The target is a DUF465 domain-containing protein from Methylobacterium.

Target sequence: MLHTLAERRRRIEAQLQEHERVLAEIRSSAGLGANSRALQLQHARLISQARTELASLDAEEASL

Starting antibody Fv, with VH and VL each numbered sequentially: VH: EVQLQQSGAELVRPGASVKLSCTASGFTFTSYEMHWVKQRPEQGLEWIGRIEPRNGNTRYAPKFQDKATITADTSSNTAYLQLSSLTSEDTAVYYCTRSPWFKLLGFSYWGQGTTLTVSS VL: DIQMTQTTSSLSASLGDRVTISCRASQDINKLLNWYQQKPDGTVKLLIYYASIRRSGVPSRFSGSGSGTDYSLTISNLEQEDIATYFCQQNNNYPWTFGGGTKVEIK

Predicted structure:
């Protein structure tokens, strides 16, 4: 149980880190044109989803 | 920091098999896909295939489907490329590289490469 | 398979020059086009992904553009450390495929 939760946490943290890095790179890149806003919104949603999952894992760990 | 450390150079005879290794550090191995790429001077870079270490799922370029076997060991954070029935066409530098689970970002980190020489 | 073509296999330019490297896909790849730099010692690094997103840590003199089948990498102010071979690569359809590379040298 704790081992499985730790594995899920590490995976979601890696996902979050990658989406945050990509969002920063999209924001700093010229030449994306009309795609820039769509890509930023997509990655902002993915970041929000990952943060919600981490909060859910925090609650699961606290109930043990 | 992210590192992909590949095994040393190999000199093998035609008809043999070889297993190359790529050990990952500095990232969560099971959150990424691991890929192998072949480089020859006249043929350029060729994608061999990839593995998802978390579940062992693989995909191969058709050219390599009967040549290559990709495996991973999550306890050692190591991906492997096995090449069978070696010929002179298999003489190349082989890179391991990593990609995330999503398509937008390419091969974000590369190993140093392993030289394989197939010679009689 | 999607064929990726870099028609210029090598080019020579002077320090400070603007250098443009072309890459053409045999079909539309929906901007899923990446650029890699391979140094003479064999080290490989991702420069640009999704045709024009620059990886963190890559100097701002590197930029990418294109859509559909036609893509390019531009080095706006060539420096000594930019001597390398540059490869394009598509990840729209399996198998992933690379261009033949463009070697950049100083005159």
């Amino acid at each position: 149980m704790l081992h499985t939760l730790a594995e899920r946490r590490r995976r979601i943290e890696a996902q979050l880190q990658e989406h945050e890095r990509v969002l920063a790179e999209i924001r700093s890149s010229a030449g994306l044109g009309a795609n820039s806003r769509a890509l930023q919104l997509q990655h902002a949603r993915l970041i929000s989803q990952a943060r919600t999952e981490l909060a859910s894992l925090d609650a699961e760990e606290a109930s043990l | 920091e992210v590192q992909l450390q590949q095994s040393g150079a190999e000199l093998v005879r035609p008809g043999a098999s070889v297993k190359l290794s790529c050990t990952a550090s500095g990232f969560t191995f099971t959150s990424y896909e691991m890929h192998w790429v072949k480089q020859r001077p006249e043929q350029g870079l060729e994608w061999i295939g990839r593995i998802e270490p978390r579940n062992g799922n693989t995909r191969y370029a058709p050219k390599f489907q009967d040549k290559a076997t990709i495996t991973a060991d999550t306890s050692s954070n190591t991906a492997y490329l096995q090449l069978s029935s070696l010929t002179s066409e298999d003489t190349a530098v082989y890179y391991c590289t990593r990609s995330p689970w999503f398509k937008l970002l390419g091969f974000s980190y590369w190993g140093q490469g392993t030289t394989l020489t197939v010679s009689s | 398979d999607i064929q990726m073509t870099q028609t210029t296999s090598s080019l020579s330019a002077s320090l400070g020059d603007r250098v443009t490297i072309s890459c053409r896909a045999s079909q539309d790849i929906n901007k899923l086009l990446n650029w890699y730099q391979q140094k003479p010692d064999g080290t490989v690094k991702l420069l640009i992904y999704y045709a024009s997103i620059r990886r963190s840590g890559v100097p701002s003199r590197f930029s990418g553009s294109g859509s559909g089948t036609d893509y390019s990498l531009t080095i706006s102010n060539l420096e000594q450390e930019d001597i390398a071979t540059y490869f394009c690569q598509q990840n729209n359809n399996y198998p992933w495929t690379f261009g033949g590379g463009t070697k950049v040298e100083i005159k």

All structures and binding outcomes described here are computed, and none has been measured.

## Candidate 1: VH Y32N and VH W101D

Together, VH Y32N and VH W101D are expected to weaken binding greatly. In the starting design, VH Y32 in CDR-H1 hydrogen bonds to target E18, while VH W101 in CDR-H3 lies against target Q15, E18 and H19. The candidate cannot be placed reliably on the target. Losing aromatic surface and bringing a carboxylate near target E18 are both plausible causes, but the mutations' effects cannot be separated.

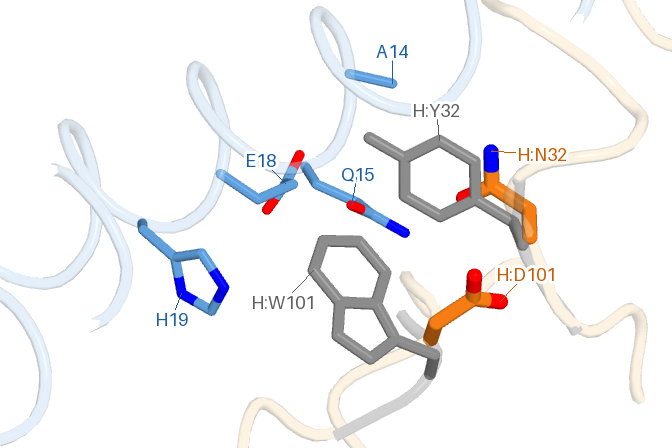
VH W101D and Y32N overlaid on the earlier pose, with old side chains in gray, new ones in orange and target A14, Q15, E18 and H19 in blue. Only one of the repeated predictions is pictured each time, with dashes for its possible hydrogen bonds; a bond that most other predictions lack is treated as absent in the text.

## Candidate 2: VH Y32R and VL I53L

What VH Y32R and VL I53L do is sharply reduce predicted binding. VL I53 in CDR-L2 normally rests against target E25, I26 and L32, and no dependable pose emerges after the change. Arginine could in principle pair with target E18, but lacks tyrosine's rigid ring, while leucine stays hydrophobic but branches differently. Either change of shape may spoil the fit.

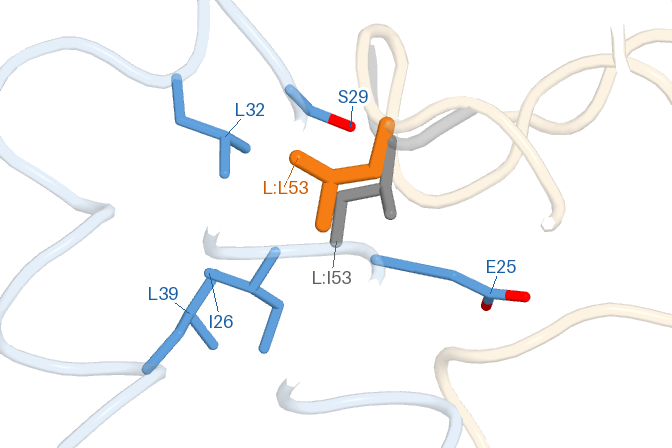
VL I53L overlaid on the earlier pose, near target E25, I26 and L32.

## Candidate 3: VL R55M

Modelled binding under VL R55M is severely impaired. This CDR-L2 arginine forms a salt bridge with target E25, although it also lies near the positive target R21. Methionine removes attraction and repulsion alike, and the binding mode becomes uncertain. The arginine appears to contribute more than its like-charged neighbour costs, though not necessarily through the salt bridge alone.

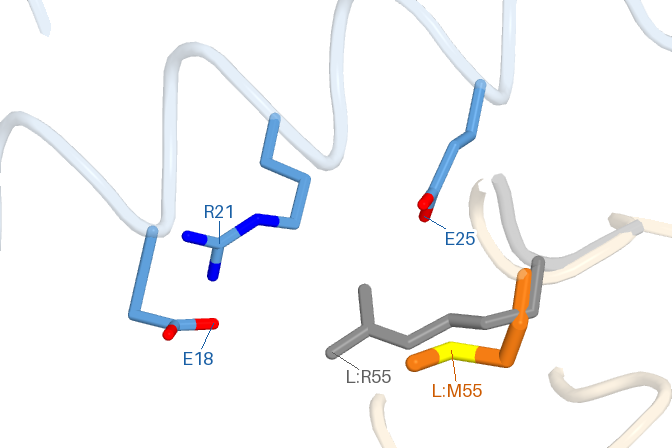
VL R55M overlaid on the earlier pose, with target E18, R21 and E25.

## Candidate 4: VH L104M and VH L105Y

VH L104M and VH L105Y are predicted to render the binder more potent. In CDR-H3, VH L104 touches target L39 and H43, whereas methionine retains only H43. VH L105 merely grazes target E18, but tyrosine fits against target E18, H19, V22 and H43 and hydrogen bonds to both histidines.

The surroundings adjust as well. VH F102 leaves target E18 and V22 and gains L46, VH P100 meets target E18, VH Y32 reaches target A14, and VL Y50 loses target L32. A large ring with a polar tip plausibly suits this partly polar patch, although neither mutation is tested alone. Both are carried forward.

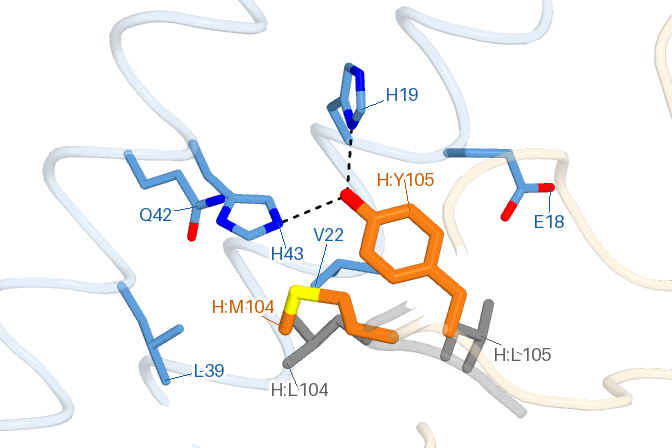
VH L105Y and L104M with target E18, H19, V22, L39 and H43.

## Candidate 5: VL N92D

After VL N92D, the computed affinity is far lower than that of the best design so far. VL N92 in CDR-L3 has no persistent contact with the target, yet the aspartate variant lacks a well-defined pose. The mutation adds a negative charge with little change in size, and the contacts do not explain its effect.

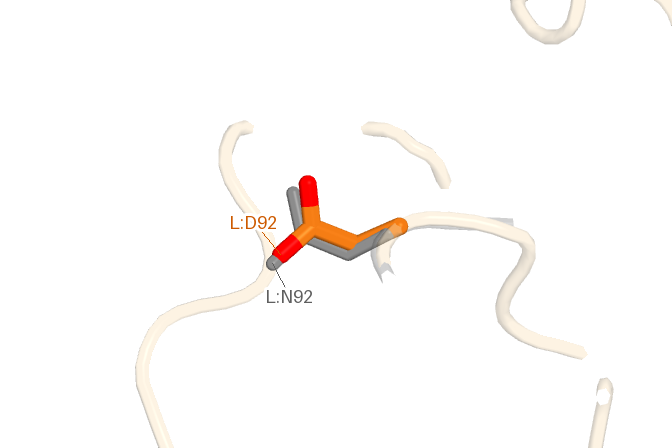
VL N92D overlaid on the earlier pose, with no target residue close enough to be drawn.

## Candidate 6: VH Y105M and VL K31F

When VH Y105M and VL K31F are introduced into the best design so far, predicted binding is essentially unchanged. Methionine loses the hydrogen bonds to target H19 and H43 and only brushes target E18, V22 and E25. VL position 31, in CDR-L1, scarcely reaches target N35 as either lysine or phenylalanine.

Elsewhere, VH F102 gives up target L46 and returns to E18 and V22, and VL I53 gains target L32, while VH Y32 and VH P100 lose target A14 and E18, respectively. This repacking may offset the missing tyrosine. Neither mutation is retained.

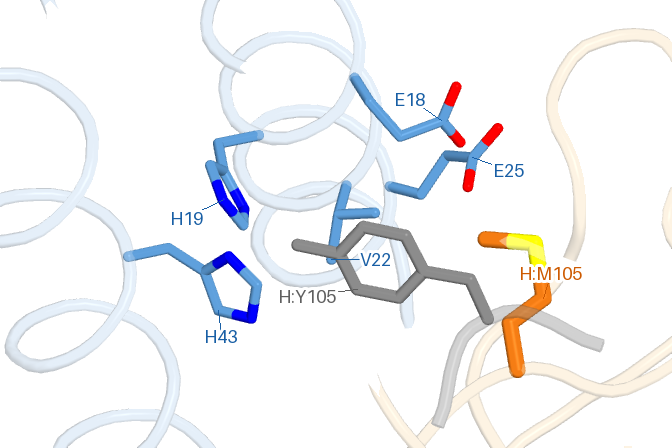
VH Y105M with target E18, H19, V22, E25 and H43.

## Candidate 7: VH T28W and VH P100N

VH T28W with VH P100N is expected to weaken binding substantially. Beforehand, VH T28 in CDR-H1 contacts target R10, and VH P100 in CDR-H3 contacts target E18. Afterwards, the complex is too uncertain to interpret. Tryptophan may be too bulky for its site, or replacing proline may loosen a loop central to the interface.

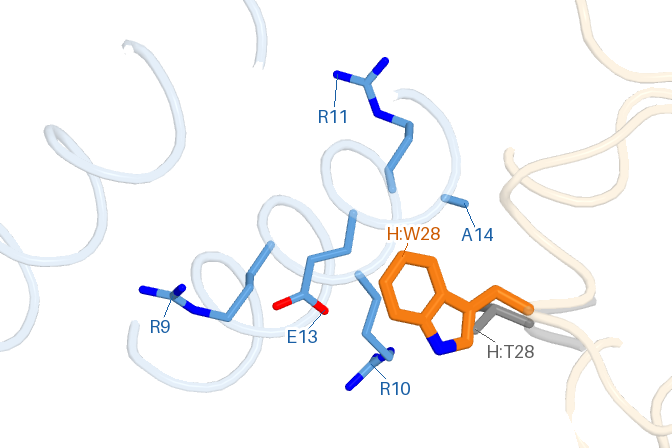
VH T28W overlaid on the earlier pose, near target R10, R11 and A14.

## Candidate 8: VH Y105M

The effect of VH Y105M alone is a large reduction in predicted binding. Without the ring against target E18 and V22 and the hydrogen bonds to target H19 and H43, no reliable pose is found. Candidate 6 tolerates the same methionine, which suggests compensation by VL K31F, but that residue's marginal contact with target N35 does not explain how.

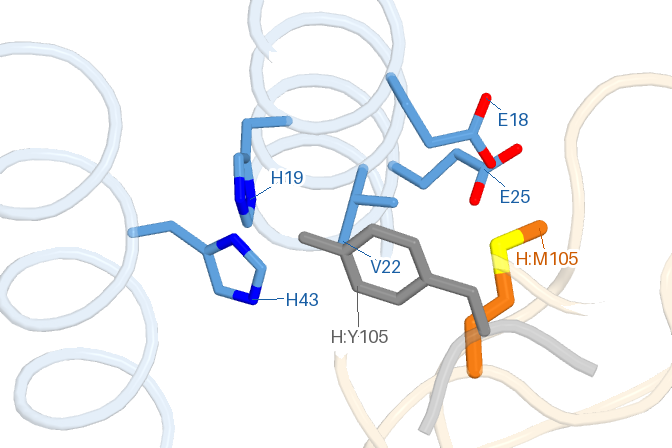
VH Y105M beside target E18, H19, V22, E25 and H43.

## Candidate 9: VH R98N

Computed binding under VH R98N is strongly impaired. VH R98, at the base of CDR-H3, forms a salt bridge with target E18, and with the shorter, neutral asparagine the binder has no convincing placement. Because target E18 is also surrounded by VH Y32, P100 and Y105, its carboxylate probably benefits from a positive partner.

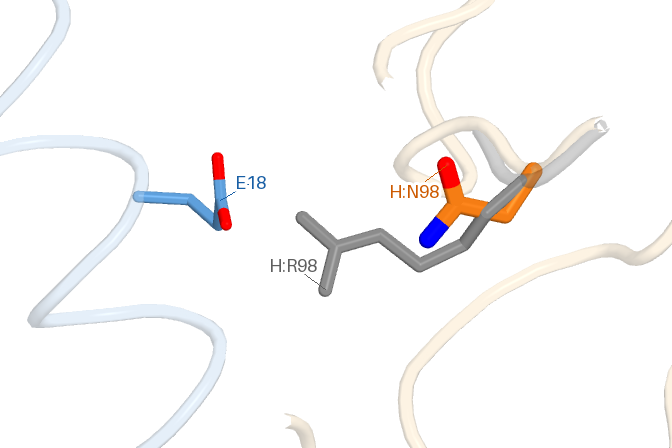
VH R98N overlaid on the earlier pose, with target E18.

## Candidate 10: VH Y32N and VL Y50M

VH Y32N and VL Y50M render the binder much less potent in the prediction. VH Y32 lies against target A14 and E18 and hydrogen bonds to the latter, while VL Y50 in CDR-L2 covers target L39. The replacements' contacts cannot be assigned with confidence. The result is consistent with a need for tyrosine at VH position 32, but, as in candidates 1 and 2, the accompanying mutation could be responsible.

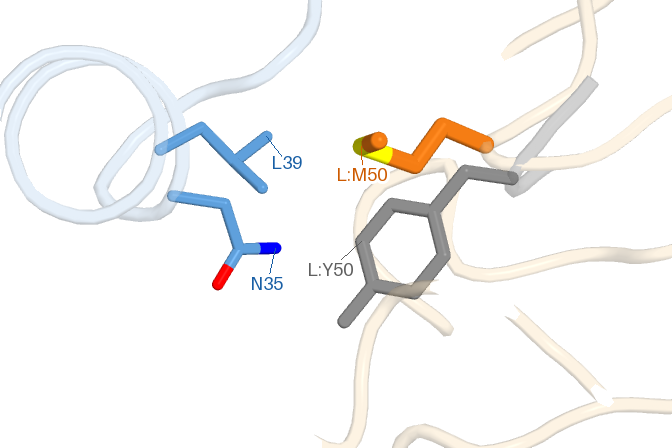
VL Y50M with target N35 and L39.

## Candidate 11: VL I53Q and VL R54Y

After VL I53Q and VL R54Y, the predicted affinity is much lower. In CDR-L2, VL I53 sits against target E25 and I26. VL R54 hydrogen bonds to the backbone of target S28 and also makes a backbone hydrogen bond with target S29. The candidate has no trustworthy pose. Glutamine may be too polar beside target I26, or tyrosine may fail to reproduce arginine's bonding at the end of the helix.

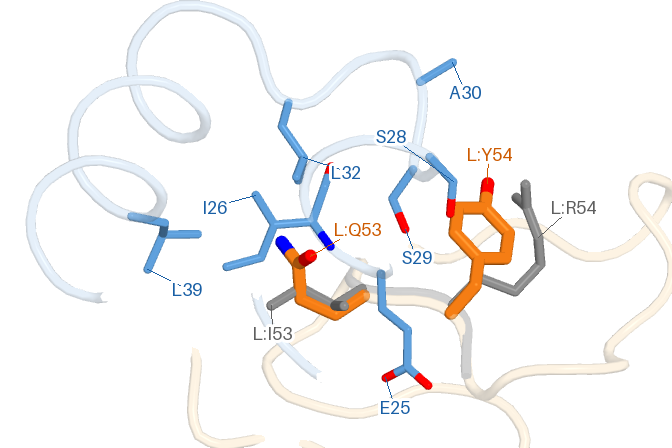
VL R54Y and I53Q overlaid on the earlier pose, near target E25, I26, S28 and S29.

## Candidate 12: VH Y105F

When VH Y105F is introduced into the best design so far, modelled binding is greatly weakened. Phenylalanine keeps the ring but lacks the hydroxyl that can bond to target H19 and H43, and the pose becomes unreliable. An aromatic ring here therefore seems to need its polar tip, although candidate 6 shows that a differently packed interface can manage without these bonds.

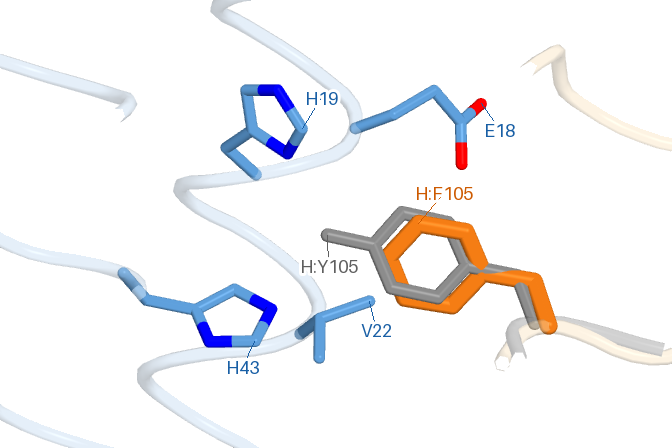
VH Y105F overlaid on the earlier pose, with target E18, H19, V22 and H43.

## Candidate 13: VL S56Y

VL S56Y is expected to weaken binding severely. This CDR-L2 serine nestles against target E25, hydrogen bonding through both backbone and side chain. The tyrosine variant yields no clear binding mode. Its hydroxyl lies much farther from the backbone, and its ring probably obstructs the close approach that serine allows.

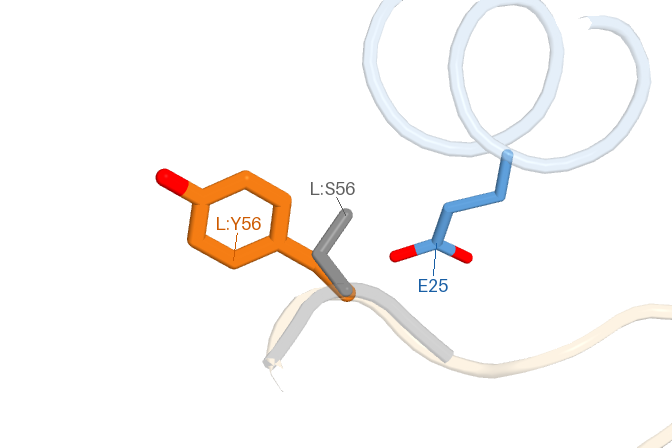
VL S56Y overlaid on the earlier pose, with target E25.

## Candidate 14: VL R55Y

What VL R55Y does is greatly reduce computed binding. In the best design so far, VL R55 remains near target R21 but no longer shows its salt bridge with target E25. Removing the charge might seem helpful, yet tyrosine, like methionine earlier, leaves the pose unresolved. The contacts do not account for this preference for arginine.

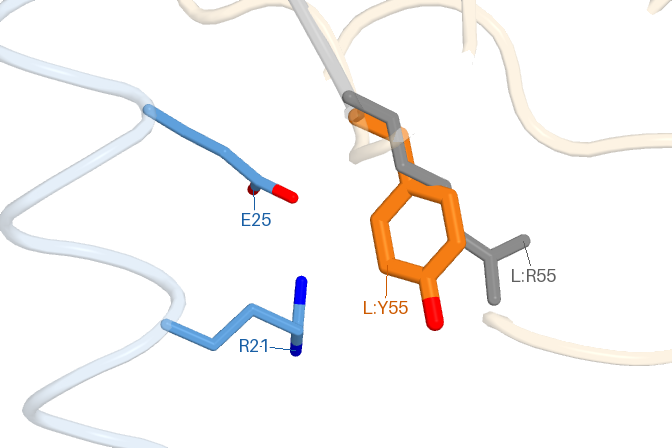
VL R55Y overlaid on the earlier pose, with target R21 and E25.

## Candidate 15: VH R98M and VL Y49R

Predicted binding under VH R98M and VL Y49R is heavily impaired. The first mutation removes the salt bridge to target E18. The second replaces a framework tyrosine that touches target V22 and E25 and hydrogen bonds to the latter. No credible pose remains. The result agrees with candidate 9, so the separate effect of VL Y49R is unknown.

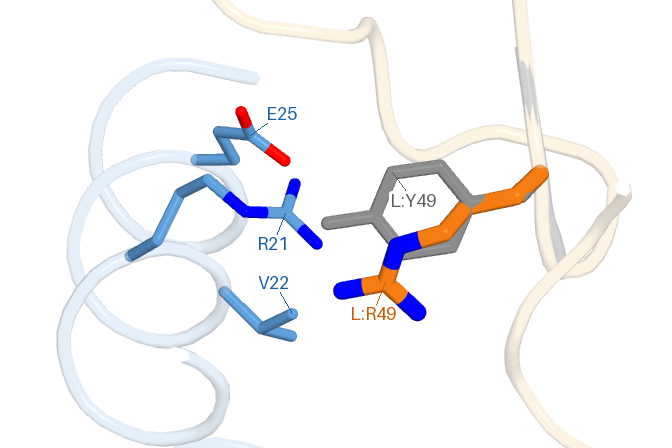
VL Y49R overlaid on the earlier pose, with target R21, V22 and E25.

## Candidate 16: VL S52A

VL S52A is predicted to render the binder more potent. The CDR-L2 serine only skims target S29 and L32, whereas alanine settles against target G31 and L32, and neighbouring VL I53 regains target L32. Removing the hydroxyl probably lets the loop fit this nonpolar surface more closely. The mutation is kept.

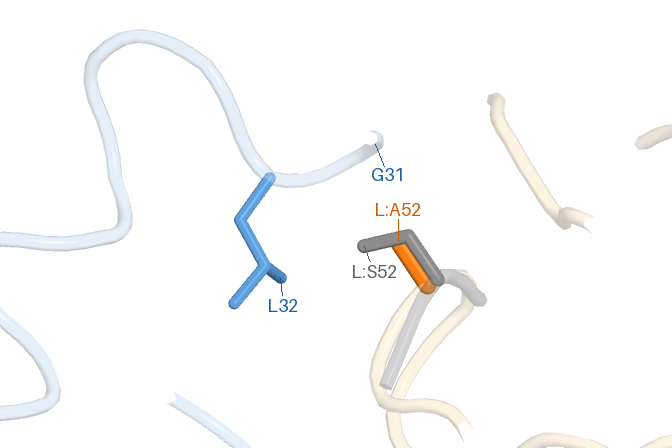
VL S52A with target G31 and L32.

## The final design and the target's preferences

Candidate 16 is the best design overall. It carries VH L104M, VH L105Y and VL S52A, has a confidently modelled interface, and is predicted to bind far better than the starting design.

Final sequence: VH: EVQLQQSGAELVRPGASVKLSCTASGFTFTSYEMHWVKQRPEQGLEWIGRIEPRNGNTRYAPKFQDKATITADTSSNTAYLQLSSLTSEDTAVYYCTRSPWFKMYGFSYWGQGTTLTVSS VL: DIQMTQTTSSLSASLGDRVTISCRASQDINKLLNWYQQKPDGTVKLLIYYAAIRRSGVPSRFSGSGSGTDYSLTISNLEQEDIATYFCQQNNNYPWTFGGGTKVEIK

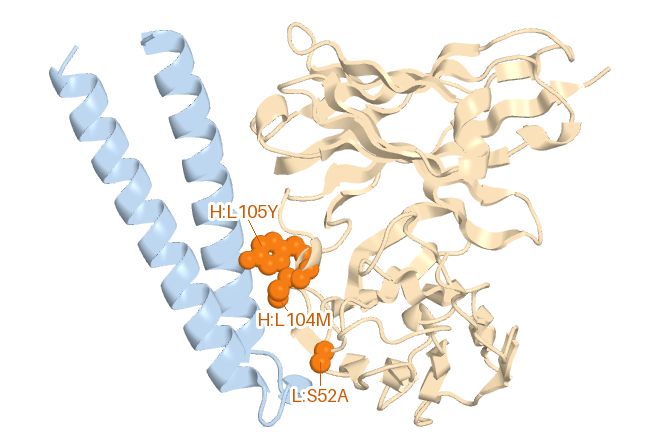
The final complex, with the target in pale blue, the binder in pale orange and the side chains that differ from the start as orange spheres.

Around target E18, H19, V22 and H43, the predictions favor a positive partner for the glutamate at VH R98 and a hydrogen-bonding aromatic residue at VH Y105, adopted together with VH M104. VH T28, Y32, P100, W101 and F102 extend this surface, although their individual contributions are not isolated.

From target E25 to L32, the predictions favor a small nonpolar residue at VL position 52, arginine at VL position 55 and a small hydrogen-bonding residue at VL position 56. Paired mutations give weaker support for keeping aromatic VL Y49 and Y50, hydrophobic VL I53 and hydrogen-bonding VL R54.

The changes they disfavor are neutralizing VH R98 or VL R55, removing the hydroxyl of VH Y105, placing a bulky ring at VL position 56 and introducing aspartate at VL position 92.